Designing a Minibinder against Shikimate Kinase

A binding site that mixes acidic, basic and hydrophobic side chains with glycine-rich loops poses a chemical problem: a binder must cover the nonpolar surface while finding partners for the polar groups it buries. Shikimate kinase from Alkalibacterium presented such a site to a 63-residue helical minibinder. All structures and changes in binding described here were predicted by a computational model, not observed in an experiment.

Target sequence: MTNILLIGLTGSGKTTVGQALSEQLNLTFTDMDAYIEERAGQRIPVLFEKGENHFRELESKACRELAQQSGQVISTGGGAVVRQENHPWLKQDSFIIWLNRPVEQIARDIDTGHRPLLKDGVDRLYALYAKRKDLYAELADLVVDNSGSLEETLELILSQLPETLRKGDKR

Starting binder sequence: MTREEILREMELLLEEYRRRNSEEEYRAFARRLREAIAGMSDDDLFELYISFNFSIFHGGRLR

In silico complex, binder last:
């Protein structure tokens, strides 16, 4: 069974959409960041204590391990696509969906509940998007706009998902 | 956002973490977080800030 991978910026809705999609398809949902934390026995910020490369090695290991599994909807970390060495594992027996959520909507949700994100924070989010959009586009089998409701996004995915994946049944 | 601005926002998130957790948990987490972010690139730090913000205020939804 092919895995379904959700890629996109942090804040694009990968976890929420991924969980709902897995329920619709009767597939296991895996959050890659939670998977890394469980396997490492540490929270992600703590994993950076030994340097960025240490975390990125654990992230690459997660990509390889999850590629050996099947029948999952996987929410990837926003930066999992950055290292080229991860790409073969992300592509292995997978259908990759880029959740493309408008940057201004992501920025609105970053608000601490009491203060909006400053303009230069919004600009930085656009800069991050600009750095990564070509990587997401290159990897994606399907690009889905996630500017609407959860139900609207699920309809877009399900209407464009290959029939073999829509049923959730074993082939 | 400059790196300094992100760090100030991270400190505000740490204060919220402190309100939601024991003082012992806060001190251990804050020490490790501050040590970890010293070596992060600006992009990784910004993404961590977003992820931490969503963890605090949205229960991890929308990530």

Each mutant carried one or more replacements in the binder and was compared with the reference, the best design up to that point.

(1) Y49M, R61K and L62F together were predicted to be neutral. Met49, in helix 3, gave up tyrosine's packing on target Ile110 and only grazed Leu117. In the binder's tail, Lys61 settled against target Thr16, while Phe62 kept contact with target Asp109 and added Arg101. The binder's Arg63 lost hydrogen bonds, so gains and losses may have cancelled. The starting design remained the reference.

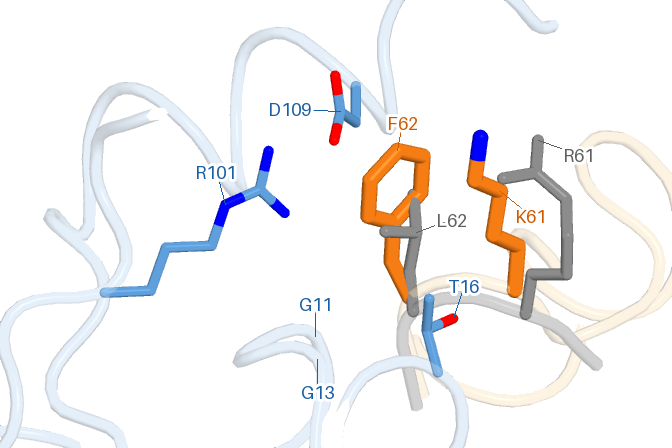
L62F and R61K near target Gly11, Gly13, Thr16, Arg101 and Asp109, with old side chains in gray, new ones in orange and target residues in blue. Each close-up shows one of several predicted models, with close polar atoms joined by dashes; the text counts only contacts that most of the models share.

(2) R63N came out level in the prediction and was not kept. The terminal arginine had formed a salt bridge with target Asp31 and backbone hydrogen bonds to Gly11 and Lys14. Asparagine lost the bridge but bonded backbone to backbone with target Gly13 and Lys14, suggesting that the main chain mattered more here than the charge.

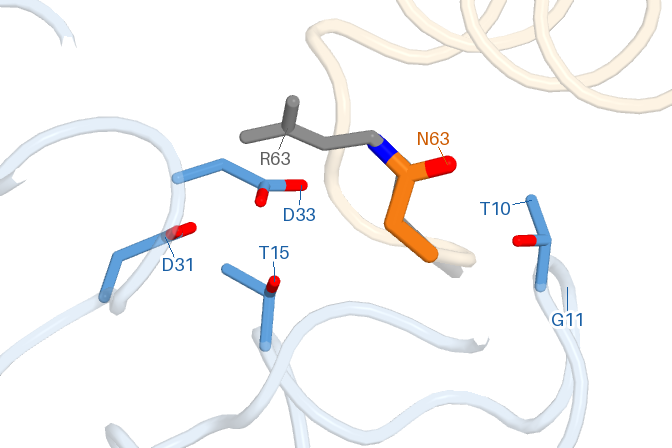
R63N near target Thr10, Gly11, Thr15, Asp31 and Asp33.

(3) I6L was about as likely to bind as the reference, by the model, and was set aside. Ile6 in helix 1 had rested on target Arg124, whereas its isomer made no lasting contact. That packing apparently contributed little.

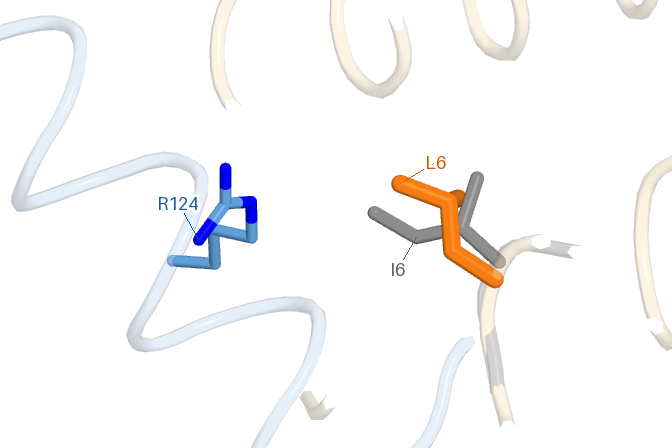
I6L beside target Arg124.

(4) I50K was a far poorer predicted binder and was discarded. Ile50 in helix 3 had packed against target Thr10 and Ile110; with lysine, the model could not place the binder reliably. Burying a charge in place of a branched hydrocarbon was the likely cost.

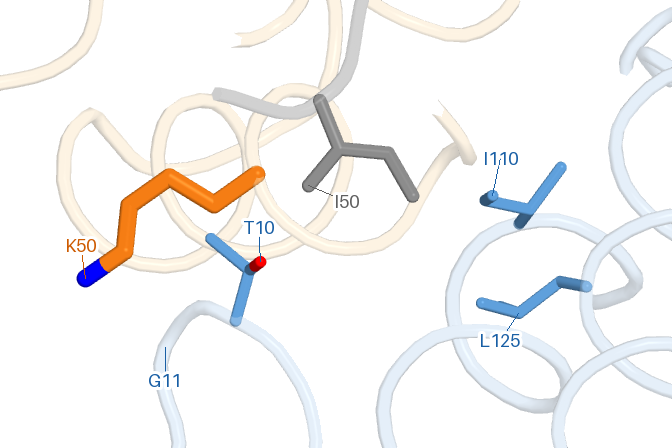
I50K among target Thr10, Gly11, Ile110 and Leu125.

(5) E47M was predicted to be deleterious, and the reference stood. Glu47 in helix 3 had hydrogen-bonded to target Thr10, lain against Leu128 and formed a salt bridge with Arg132. Methionine packed on target Thr10, Gly78 and Leu128 but made neither polar interaction, and some neighboring contacts lapsed. Extra packing apparently could not substitute for the carboxylate.

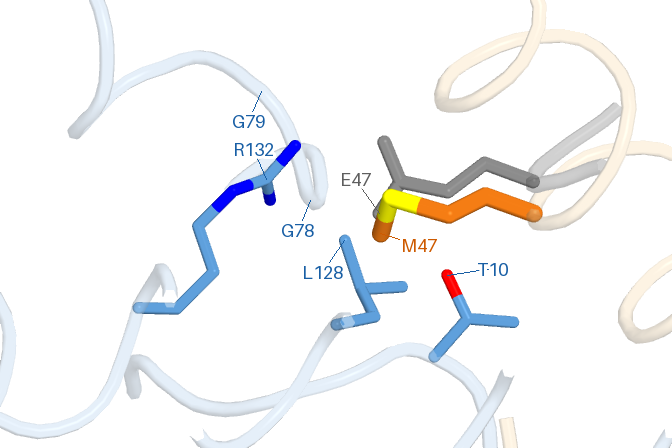
E47M with target Thr10, Gly78, Gly79, Leu128 and Arg132.

(6) D42E left predicted binding essentially unchanged and was not adopted. At the start of helix 3, both acids made a backbone hydrogen bond with target Arg124, and the longer glutamate added a salt bridge to it. Such bridges often yield little when they must compete with water.

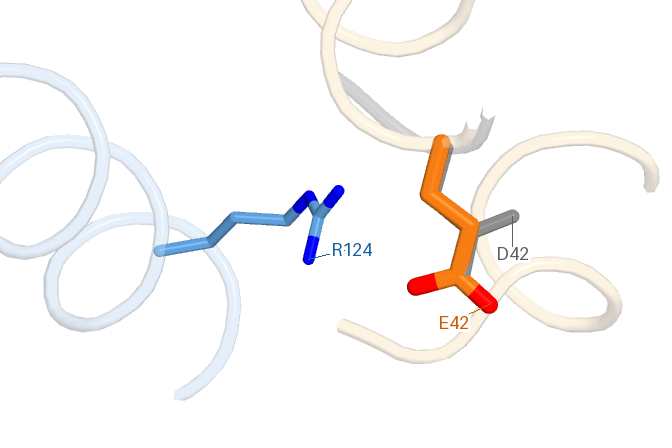
D42E beside target Arg124.

(7) D44T came out ahead in the prediction and became the reference. Asp44 in helix 3 had formed a salt bridge with target Arg56, but it also lay close to the like charge of Glu52. Threonine kept the packing on target Phe48 and Glu52 and hydrogen-bonded to both Glu52 and Arg56. Its neutral hydroxyl, able to donate and accept, probably served both charges while removing the repulsion. The binder's Ser41 also gained a bond to target Glu52.

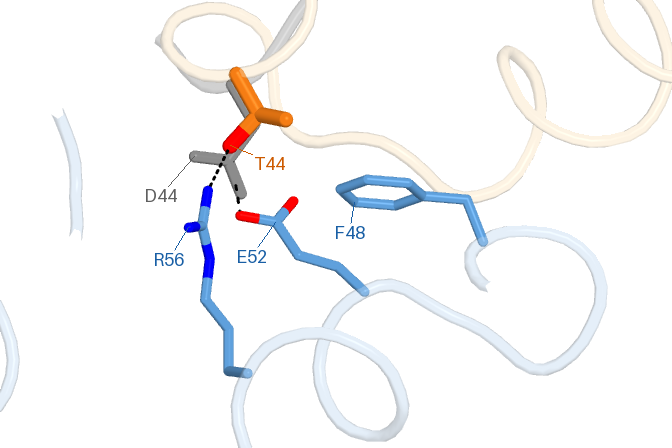
D44T with target Phe48, Glu52 and Arg56.

(8) D42W, I50S and S51N, all in helix 3, gave a mutant far less likely to bind, by the model, and were dropped. Trp42 exchanged a backbone hydrogen bond for packing on target Arg124 and Leu125. Ser50 lost target Ile110 and scarcely reached Thr10, and Asn51 made only glancing contacts. Lost hydrophobic bulk at position 50 was a plausible cause, though the replacements were not separated.

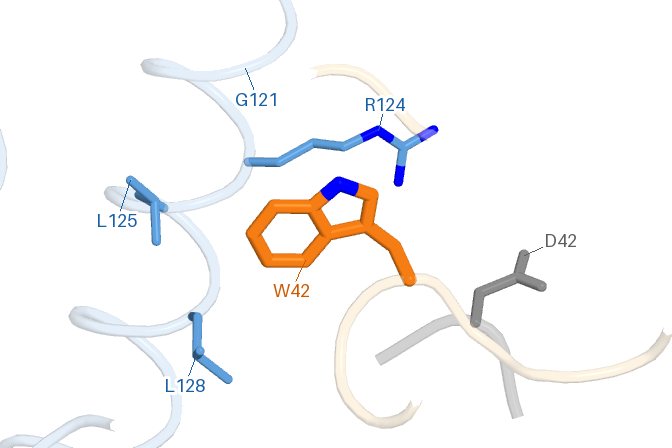
D42W among target Gly121, Arg124, Leu125 and Leu128.

(9) R32H was a better predicted binder and was carried forward. In the reference, Arg32 of helix 2 packed on target Val46 and formed a salt bridge with Glu49. Histidine preserved the packing and met Glu49 with a hydrogen bond instead. The contacts did not explain the gain, although a shorter, less flexible side chain may cost less to immobilize.

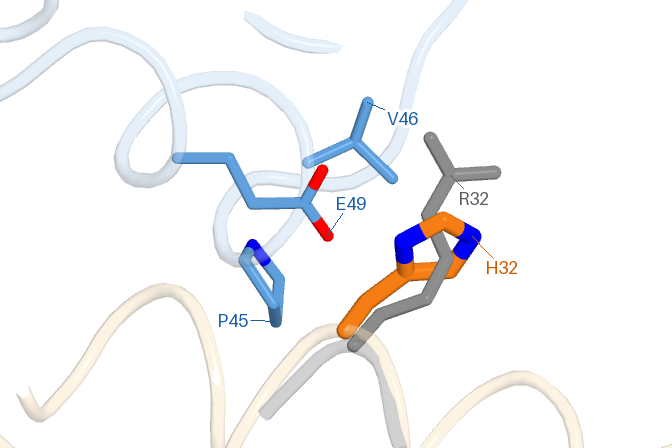
R32H with target Pro45, Val46 and Glu49.

(10) I50T, F57N and L62Q fell far behind in the prediction and were rejected. In helix 3, Thr50 retained target Ile110 but lost Thr10, and Asn57 traded packing on target Asp111 for a hydrogen bond to the Ile110 backbone. Gln62 lost what was by then a faint contact with target Thr16. The binder's Phe54 also left target Ile110, suggesting that the polar replacements collectively loosened the hydrophobic patch.

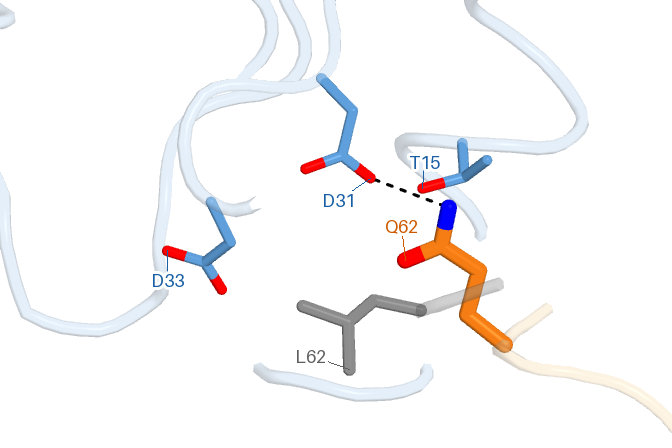
L62Q near target Thr15, Asp31 and Asp33.

(11) E47D was predicted to be neutral, so glutamate stayed. The shorter acid no longer packed on target Leu128 but kept its bonds to Thr10 and Arg132. Taken with E47M, this implied that the carboxylate mattered more than side-chain length.

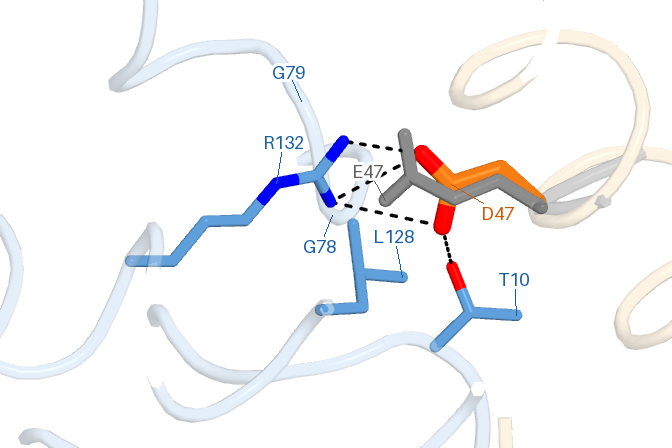
E47D with target Thr10, Gly78, Gly79, Leu128 and Arg132.

(12) L33Y, A36G and R61G produced a poorer predicted binder and were not retained. In helix 2, Tyr33 only brushed target Pro45, as leucine had, while Gly36 gave up alanine's close fit against target Pro45 and Phe48. Gly61 in the tail hardly engaged the target, and the bond from binder His32 to target Glu49 disappeared. Glycine at position 36 may have weakened both packing and helix, but it was not tested alone.

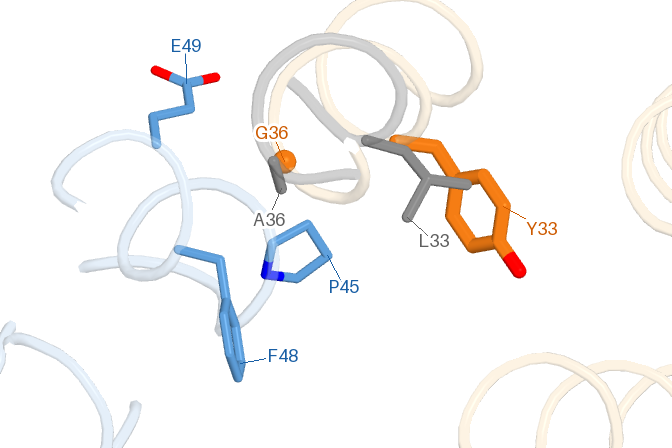
A36G and L33Y near target Pro45, Phe48 and Glu49.

(13) R63N, now combined with Thr44 and His32, tied with the reference in the prediction and was left out. The terminal backbone hydrogen bonds merely shifted from target Gly11 and Gly13 to Gly13 and Lys14, interactions that needed no particular side chain.

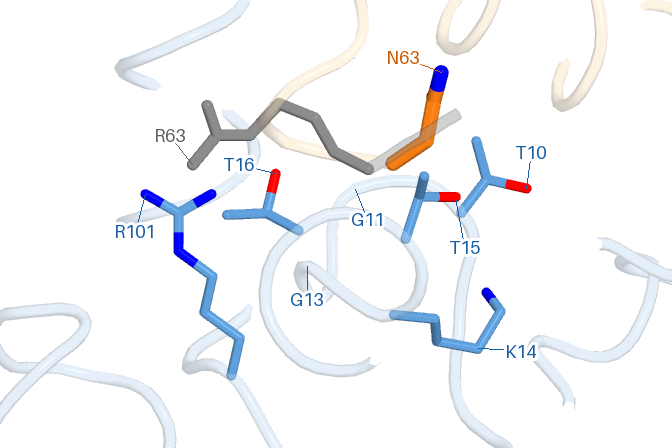
R63N near target Gly11, Gly13, Lys14 and Thr16.

(14) E5A, M40R and S41G were predicted to be strongly deleterious and were discarded. Ala5 in helix 1 removed a like charge near target Asp120. In the loop before helix 3, Arg40 still lay on target Phe48, but Gly41 lost serine's side-chain hydrogen bond to target Glu52. The binder's His32 also lost target Val46 and Glu49. The altered loop may have displaced helix 2, though no single replacement could be blamed.

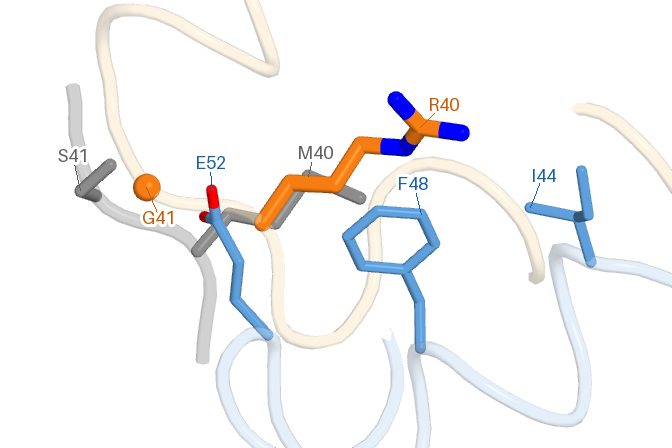
M40R and S41G near target Ile44, Phe48 and Glu52.

(15) G39S made no appreciable difference to predicted binding and was not kept. At the end of helix 2, glycine had only skimmed target Glu52; serine hydrogen-bonded to the target's Phe48 backbone and packed on Gly51. The binder's Glu47 meanwhile lost its bond to target Thr10, perhaps offsetting the gain.

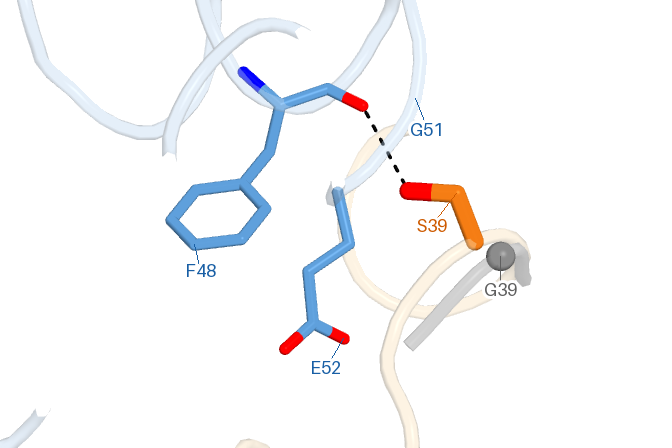
G39S with target Phe48, Gly51 and Glu52.

(16) L12R, F29Y and R63N were predicted to be beneficial and gave a new reference. Leu12 in helix 1 had made no persistent contact, whereas arginine formed a salt bridge and a hydrogen bond with target Asp111 and packed on Thr112. Tyr29 in helix 2 turned a marginal contact with target Pro45 into packing on Arg43 and Pro45. Asn63 bonded as before. The gain came although binder Glu47 lost its bond to target Thr10 and binder Ile50 left target Ile110. Since R63N alone had twice been neutral, Arg12, Tyr29 or both were probably responsible.

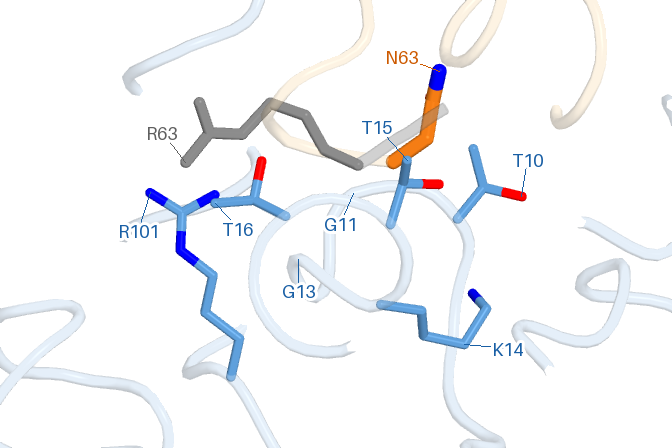
R63N near target Thr10, Gly11, Gly13 and Lys14.

The best design carried L12R, F29Y, R32H, D44T and R63N. It was a far better predicted binder than the starting design, with a confidently modelled interface.

Final binder sequence: MTREEILREMERLLEEYRRRNSEEEYRAYARHLREAIAGMSDDTLFELYISFNFSIFHGGRLN

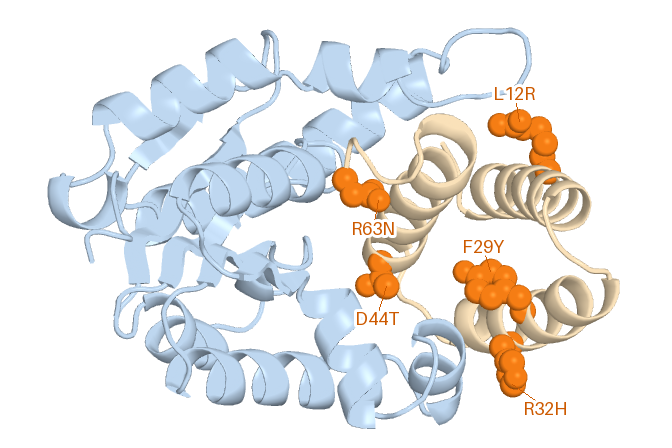
The final complex, with the target in pale blue, the binder in pale orange and side chains that differ from the start as orange spheres.

Against this target, the predictions favored an interface carried mainly by helix 3: hydrophobic Ile50 against target Thr10, with Phe54 on target Ile110; an acid at position 47 facing target Arg132; and neutral threonine at 44 between target Glu52 and Arg56. Histidine at 32 suited target Val46 and Glu49. Evidence from combined replacements also supported arginine at 12 for target Asp111, tyrosine at 29 and alanine at 36 for target Pro45, and keeping Met40 and Ser41 beside target Phe48 and Glu52. The tail held the target's Gly11 to Lys14 loop through its backbone and tolerated several side chains. The predictions disfavored lysine at 50, methionine at 47 and aspartate at 44 and, less certainly, small polar residues at 50 and glycine at 36 or 41.